A nanobody against Meloidogyne Vps16

The target is the Vps16 N-terminal domain-containing protein from Meloidogyne.

Target sequence: MNIAVDQCLSVAAHHFDSKLQKQLLKAASIGMRRCQRPYDADKFVRICRLLRVLNALRLMGIPLTFTQLEELSPASIVDRLVVLGHWPMAVKLCEFLEINSKEGVYKVIAHWCLAMMTTFKEQNRDSESANAHRIAELAQRLISRLRQYPAISYADVAEMASRQGLPALAEILLDLETNVADK

Starting nanobody, numbered sequentially along the chain: DVQLVESGGGLVQPGGSLRLSCAASGRTLSNYTMGWFRQAPGKAREFVVAIDRFGFTLDAVSLEGRFTISRDNAKNTVYLQINSLRPEDTAVYYCASDLDSRYYDMDYRNYYDYWGQGTLVTVSS

Computed backbone of the complex, before any changes:
Amino acid sequence: MNIAVDQCLSVAAHHFDSKLQKQLLKAASIGMRRCQRPYDADKFVRICRLLRVLNALRLMGIPLTFTQLEELSPASIVDRLVVLGHWPMAVKLCEFLEINSKEGVYKVIAHWCLAMMTTFKEQNRDSESANAHRIAELAQRLISRLRQYPAISYADVAEMASRQGLPALAEILLDLETNVADK
Amino acid sequence: DVQLVESGGGLVQPGGSLRLSCAASGRTLSNYTMGWFRQAPGKAREFVVAIDRFGFTLDAVSLEGRFTISRDNAKNTVYLQINSLRPEDTAVYYCASDLDSRYYDMDYRNYYDYWGQGTLVTVSS
């Protein structure tokens, strides 16, 4: 009977101490090899993966139990990370949870770009159209991030910039979208 | 109080490589965003590359990926690897740190609280 293995996994799943988690997972793996019937290896692997997610979320200020993680939709967790401004971690979680790129990584990067544009507008709301230098700086900062995430195009971000009242930024980003073929 | 000391600068030939070090005292670097900046003669200090406490990195688009940051938490040290050195890379290189950086601020020098004294890199044939 696999009761002892199940008990080790259950305790590991509901404990926040990563050192104790590792000890319990090691004990469970040893117990799995000593079961007369093969233990469900997929269950063991799933619990290990979810514990990695739980530990990462705790570092980001989202303390969830294993039961809570199992009951939440992946999209709800990603949305929480986006609200907290943890965009690179939200991208990693989308990939880890295999969320399709349209509902996952694309959405996260779009919110990141929107947050940068919103912050720029607040910091420059007293400024007139003479902000060409600051727009160019914002463009370079967006590009340094966007080139790491091909799920969203410069054209998509340019459309967002236009909707945010930043047409000069939109023009810069559109020029980048077309210039590879023009060389 | 954090004190940052850069080292590893010197004279190098074009096309060469160089590894700069930034050693910290006073506090553990693993909780900091760390950045490298440089200042060429007669120019403003510019962003090179940064790494946050979770390992996310940003680098300046103009540097074409030739600059790589890494962190060794056991040695409380951050490194800058510079490859395919060019004469325009001649500058004083500065290490900087910040506890509370937002991801959209890692490439902006005004949000770094602590700076080293700099190390000179000269690229000359």
């Amino acid at each position: 009977m696999n009761i002892a293995v199940d008990q080790c996994l259950s305790v590991a799943a509901h404990h926040f101490d990563s050192k104790l988690q590792k000890q319990l997972l090691k004990a469970a793996s040893i117990g799995m090899r000593r079961c007369q019937r093969p233990y469900d290896a997929d269950k063991f692997v799933r619990i290990c993966r979810l514990l990695r997610v739980l530990n990462a979320l705790r570092l980001m200020g989202i303390p969830l139990t294993f039961t809570q993680l199992e009951e939440l939709s992946p999209a709800s967790i990603v949305d929480r990370l986006v609200v907290l401004g943890h965009w690179p971690m939200a991208v990693k979680l989308c990939e880890f949870l295999e969320i399709n790129s349209k509902e996952g990584v694309y959405k996260v990067i779009a919110h990141w770009c929107l947050a940068m544009m919103t912050t720029f507008k607040e910091q420059n709301r007293d400024s007139e159209s003479a902000n060409a230098h600051r727009i160019a700086e914002l463009a370079q900062r967006l590009i340094s991030r966007l080139r790491q995430y091909p799920a969203i195009s410069y054209a998509d971000v340019a459309e967002m910039a236009s909707r945010q009242g930043l047409p000069a930024l939109a023009e810069i980003l559109l020029d980048l979208e077309t210039n590879v073929a023009d060389k | 109080d954090v004190q940052l000391v850069e080292s590893g600068g010197g004279l190098v030939q074009p096309g060469g490589s160089l590894r700069l070090s930034c050693a910290a005292s006073g506090r553990t670097l693993s909780n900091y965003t760390m950045g490298w900046f440089r200042q060429a003669p007669g120019k403003a200090r510019e962003f090179v590359v940064a790494i946050d406490r979770f390992g996310f990195t940003l680098d300046a688009v103009s540097l074409e990926g030739r600059f790589t940051i890494s962190r060794d938490n056991a040695k409380n040290t951050v490194y800058l690897q510079i490859n395919s050195l060019r004469p325009e890379d001649t500058a004083v290189y500065y290490c900087a740190s910040d506890l509370d950086s937002r991801y959209y601020d890692m490439d902006y020098r005004n949000y770094y609280d602590y700076w080293g004294q700099g190390t000179l890199v000269t690229v000359s044939s």

All structures and effects described here come from computation and may differ from what real binding measurements would show.

Does F56A/D107E sacrifice predicted binding strength? Yes, a great deal. In the parent, the best design so far, F56 of CDR2 rests against target P88, W112 and Y149, while D107 of CDR3 forms salt bridges with target R141 and R145. Alanine removes the ring, and glutamate keeps the charge but holds it farther out. The variant has no reliable placement on the target, and either substitution could be responsible.

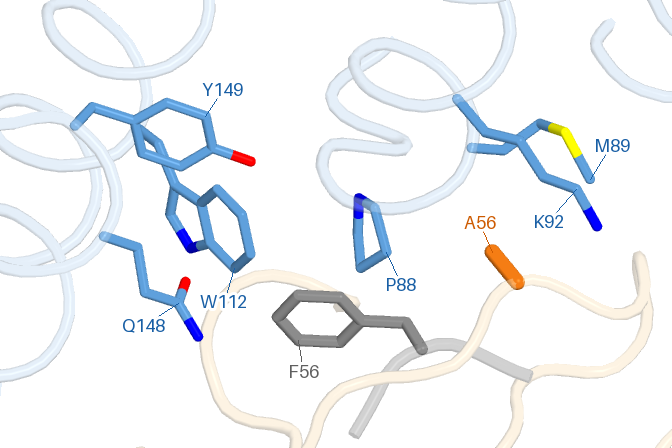
F56A near target P88, W112 and Y149, with the old side chain in gray, the new one in orange and target residues in blue. Throughout, dashed lines are the polar contacts of just the one model drawn; the description keeps to bonds found in a majority of the models.

How does D107L compare with the parent in predicted affinity? It falls far short. Leucine is close to aspartate in size but cannot pair with target R141 and R145, and the model no longer settles on a binding mode. As this is the only substitution, it suggests that these arginines need an acidic partner.

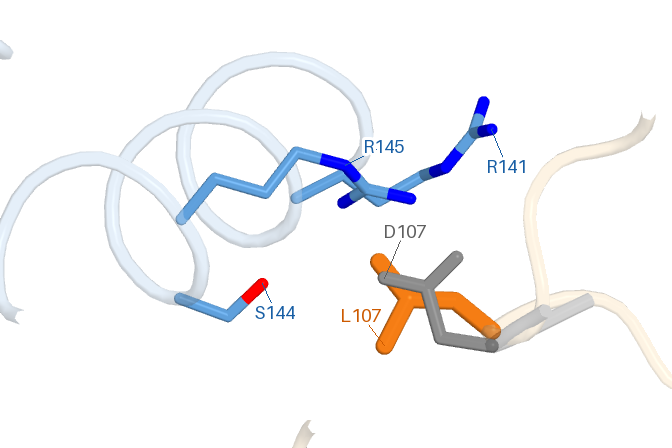
D107L, laid onto the parent's pose, beside target R141 and R145.

Should R53F/F54S/M106P be expected to bind worse than the parent? No, it should bind better, and it becomes the new parent. In CDR2, R53 has no steady contact, whereas F53 lies against target A56 and M60, a nonpolar patch suited to a ring. Position 54 gives up its own contact with M60 and, as serine, meets target K92 with a backbone hydrogen bond. In CDR3, P106 grazes target R145 where methionine had no lasting contact, and binder N31 also gains a contact with target L59. The ring may be better placed at 53, but this trial cannot divide the credit.

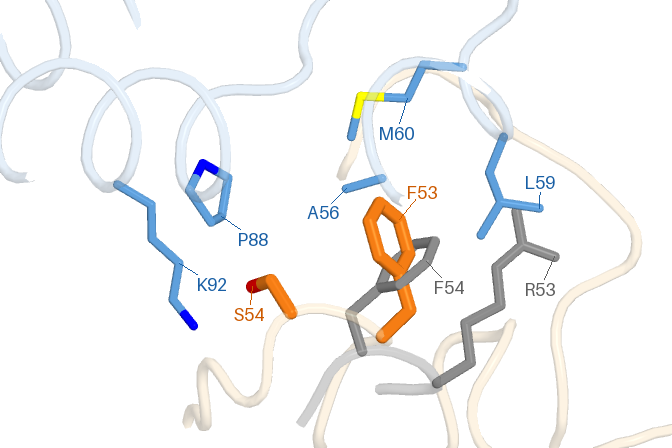
R53F and F54S with target A56, L59, M60 and K92.

How would you describe the predicted impact of F56N/D59W/Y104V? Strongly negative. The parent's F56 sits against target P88, W112, Q148 and Y149, and its D59 pairs with target R147. Y104, in CDR3, lies on target W87, P88 and W112 and makes a backbone hydrogen bond to G85. The variant loses both rings and the charge together, and its position on the target becomes uncertain.

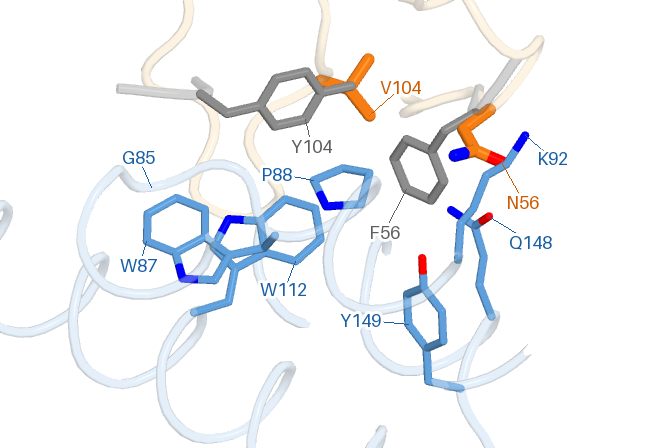
F56N and Y104V, laid onto the parent's pose, near target W87, P88, W112 and Y149.

What is the modelled effect of T57D/R102L/Y104W on binding, in brief? Very unfavorable. Binder T57 hydrogen-bonds through its backbone to target Q148, and R102 only brushes target G85. Tryptophan keeps position 104 aromatic, but may be too bulky for the tyrosine's place by target W87, P88 and W112. No dependable complex emerges to show which substitution matters.

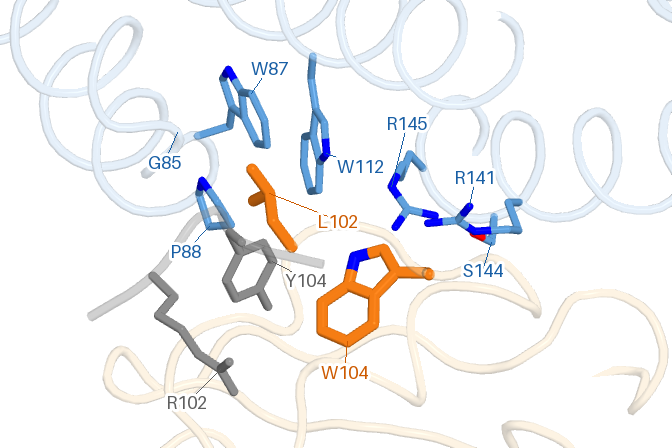
R102L and Y104W, laid onto the parent's pose, with target G85, W87, P88 and W112.

Where does L58Y/P106I/D107E land relative to the parent in predicted binding? Far below it, with no trustworthy pose. Binder L58, P106 and D107 all touch target R145, though P106 only lightly. L58 also meets target S144, and D107 pairs with R141. Larger side chains at all these positions might crowd that helix face. Glutamate at 107 has again appeared in a much weaker design, but never alone.

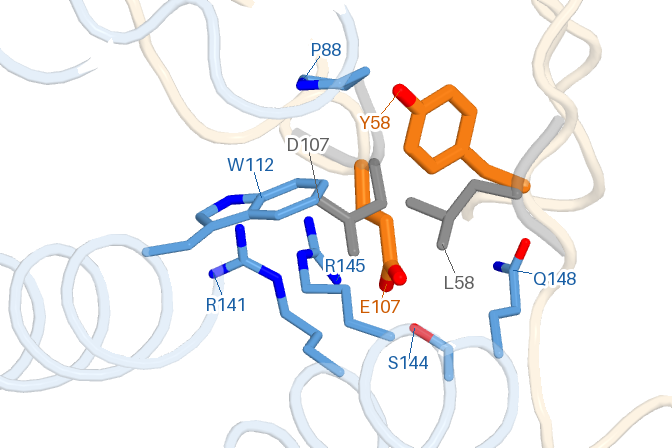
L58Y and D107E, laid onto the parent's pose, beside target R141, S144 and R145.

Is L99D predicted to cost binding strength? Yes, strength is lost. Neither leucine nor aspartate at this CDR3 position steadily touches the target. Yet binder N31 loses target L59, binder L58 loses target R145, and binder D59 loses its salt bridge to target R147. The effect seems indirect, perhaps through a shift in the loop.

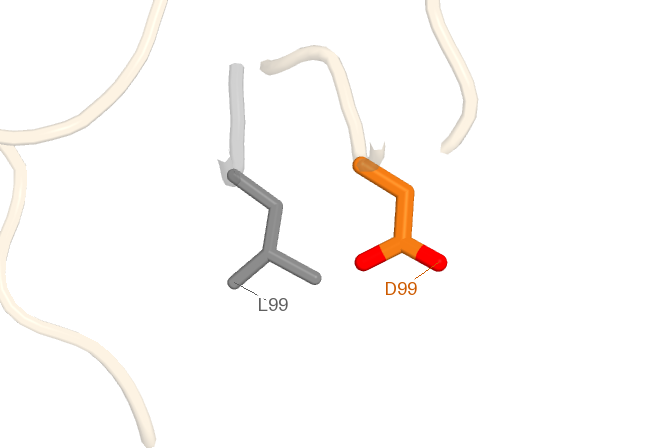
L99D, with no target residue close enough to be drawn.

How does Y108N compare with the parent in expected affinity? It outperforms the parent and takes its place. Y108 in CDR3 only skims target Q123, and asparagine makes no lasting contact. Elsewhere, binder Y103 gains a contact with target G85, while F53 loses target A56. The large ring at 108 appears dispensable, although these small changes do not clearly explain the gain.

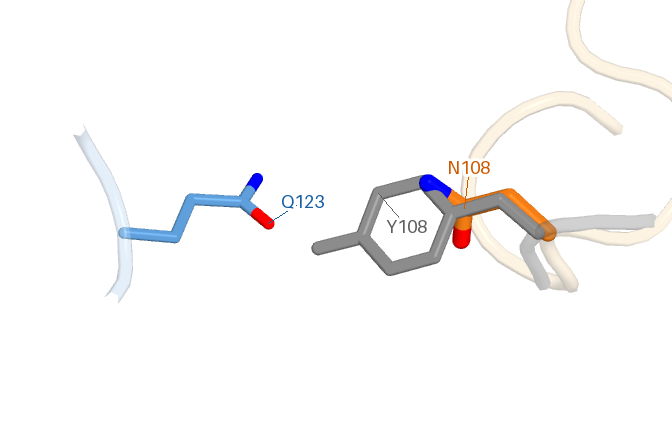
Y108N near target Q123.

In deciding what to keep, should we expect R102Y/Y104W to bind worse than the parent? Yes, much worse. Binder R102 lightly touches target G85 and H86, next to where Y104 meets G85, W87, P88 and W112. With bulkier rings at both positions, the model cannot place the nanobody with confidence. Crowding is plausible, but either substitution might suffice.

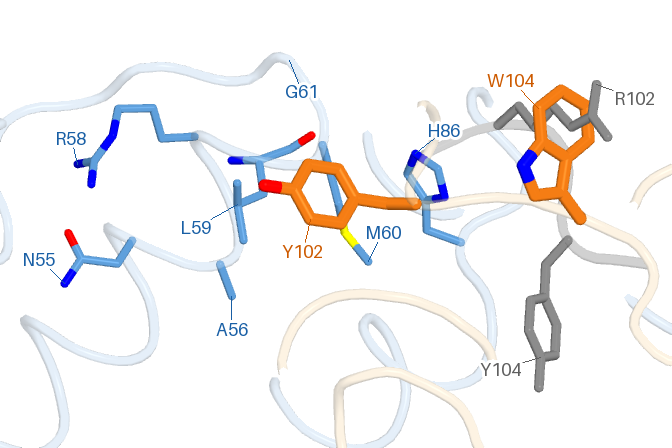
R102Y and Y104W, laid onto the parent's pose, with target L59, M60 and H86 among the residues drawn.

What impact is F56L/Y104W likely to have on binding? A large negative one, according to the model. Binder F56 and Y104 share target P88 and W112, whose rings offer good surfaces for aromatic side chains. Leucine remains hydrophobic but lacks a flat face, and tryptophan has a different outline from tyrosine. The pose becomes unreliable, suggesting that this patch selects for shape as well as hydrophobicity.

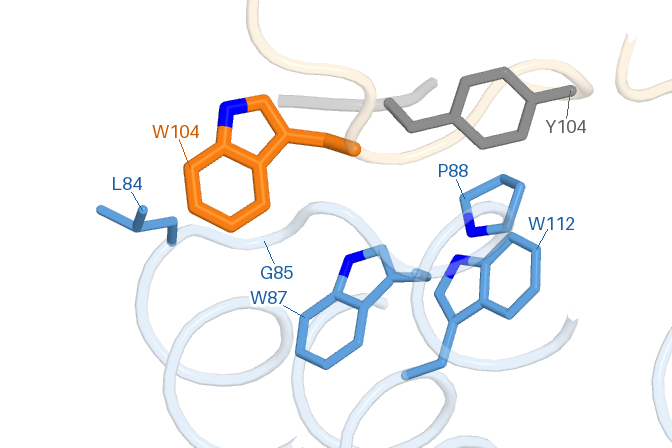
Y104W with target G85, W87, P88 and W112.

In a word or two, what is the predicted effect of D59N? Sharply negative. The parent's D59, in CDR2, forms a salt bridge with target R147. Asparagine has almost the same shape and can still hydrogen-bond, yet no convincing complex is found. That points to the negative charge itself as the important feature.

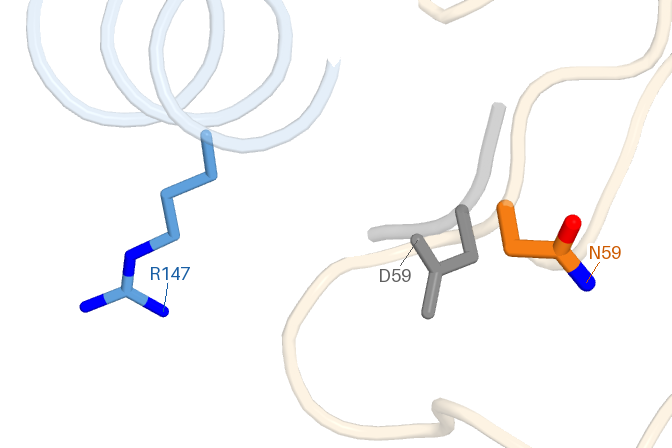
D59N beside target R147.

Where does the model place N31T/F53R/S54F relative to the parent? Far below it. N31, in CDR1, has no steady contact in this parent. The other substitutions restore the starting residues, removing the F53 ring from target M60 and M89 and replacing the serine that meets target K92. The loss of a well-defined pose fits a preference for the ring at 53, though N31T may contribute.

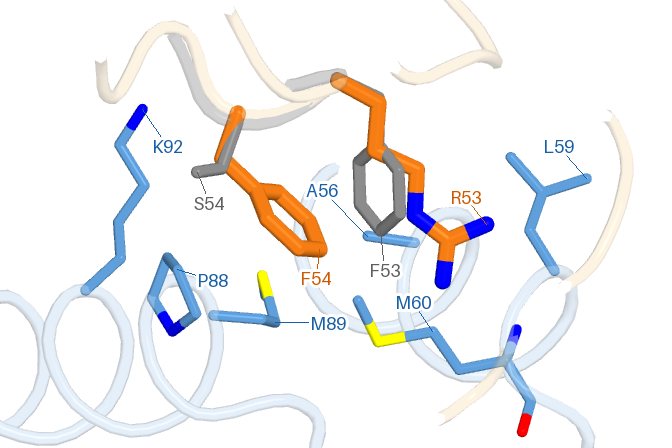
F53R and S54F, laid onto the parent's pose, near target M60, M89 and K92.

Does D52T/Y104E give up strength in the prediction? Yes, by a wide margin, and the binding mode is left unresolved. Binder D52, in CDR2, makes only glancing contact with target P88. Glutamate at 104 would put a charge where tyrosine covers the largely nonpolar target W87, P88 and W112. That is a likely mismatch, but the part played by D52T is unknown.

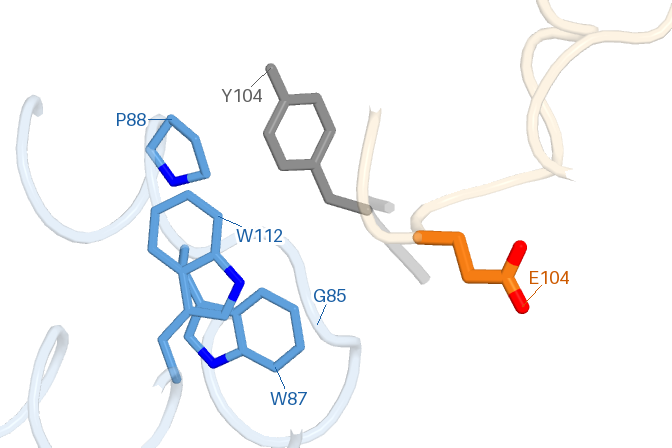
Y104E, laid onto the parent's pose, with target W87, P88 and W112.

How does the computed affinity of D107Y compare with the parent's? It falls far short. Tyrosine can hydrogen-bond to arginine or stack against it, but cannot replace the aspartate's salt bridges to target R141 and R145. As with leucine, the model finds no secure placement, which strengthens the case for a charge here.

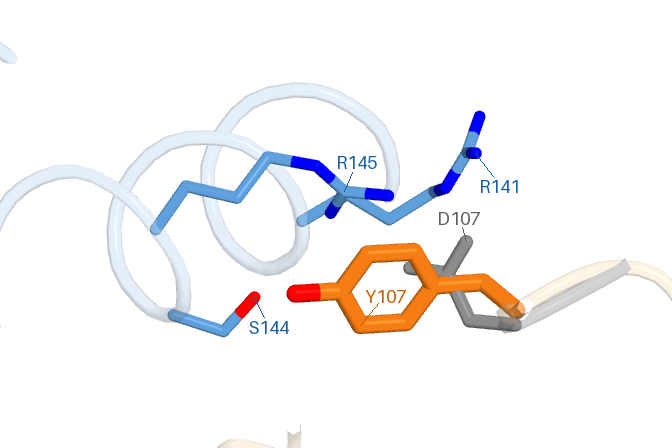
D107Y, laid onto the parent's pose, beside target R141 and R145.

Should R102I be expected to bind worse than the parent? Yes, far worse. Binder R102 has only faint contact with target G85 and H86, too little to explain why isoleucine leaves the pose in doubt. Leucine and tyrosine here also appeared in much weaker designs, so the arginine may help the CDR3 loop hold its shape.

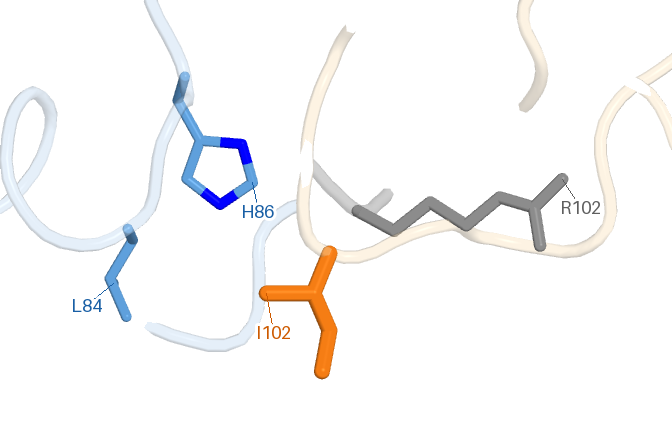
R102I near target L84 and H86.

How would you describe the expected impact of L99D/S101P? Positive, and the variant becomes the parent. Position 99 still makes no steady contact, and proline at 101 rests on target M60 as serine did. Binder D52 gains a hydrogen bond to target H86 and F53 gains contacts with target A56 and L59, while Y103 loses its packing on target G85. Proline may stiffen CDR3 in a useful shape. L99D alone was unfavorable in an earlier parent, so its effect may depend on context, or S101P may outweigh it.

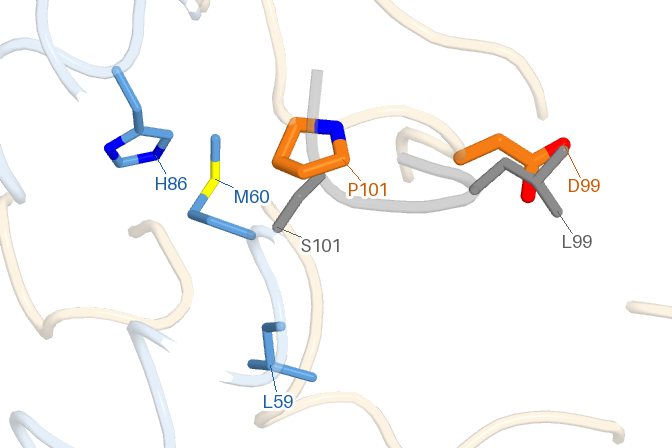
L99D and S101P with target L59, M60 and H86.

What, briefly, is the predicted effect of F53R/Y104I/P106M? Heavily negative. The parent's F53 now covers target A56, L59, M60, H86 and M89, a mostly nonpolar surface ill suited to arginine. Isoleucine removes the Y104 ring from target H86, W87, P88 and W112, and methionine replaces the proline at the edge of target R145. No credible pose remains, and the causes cannot be separated.

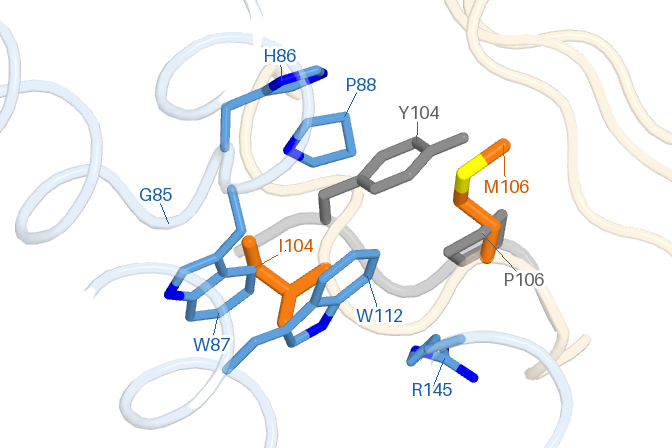
Y104I and P106M, laid onto the parent's pose, near target W87, P88, W112 and R145.

The best design overall carries R53F/F54S/L99D/S101P/M106P/Y108N. It is predicted to bind far better than the starting nanobody, with a confidently modelled interface.

Final sequence: DVQLVESGGGLVQPGGSLRLSCAASGRTLSNYTMGWFRQAPGKAREFVVAIDFSGFTLDAVSLEGRFTISRDNAKNTVYLQINSLRPEDTAVYYCASDDDPRYYDPDNRNYYDYWGQGTLVTVSS

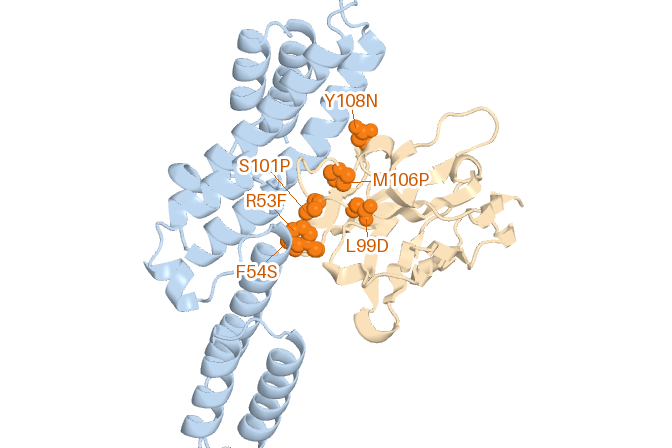
The whole final complex, with the target in pale blue, the binder in pale orange and side chains that differ from the start as orange spheres.

What does this target want from a binder? The predictions favor acidic residues facing its arginines: binder D59 against target R147, and binder D105 and D107 against target R141 and R145. Single substitutions support this at 59 and 107, while 105 is untested. They also favor aromatic rings on the nonpolar surfaces, with binder F53 on the patch around target M60, and binder F56 and Y104 around target P88 and W112, though that evidence comes from combined substitutions.

Around these, the best model has a small serine at binder 54 by target K92, leucine at 58 on target S144 and R145, prolines at 101 and 106, and asparagine at 108. Backbone hydrogen bonds tie binder T57 to target Q148, and binder Y103 and Y104 to the target's L84 and G85 stretch. The predictions argue against neutralizing binder D59 or D107, removing or resizing the rings at 53, 56 and 104, and replacing R102 merely because its contacts look light.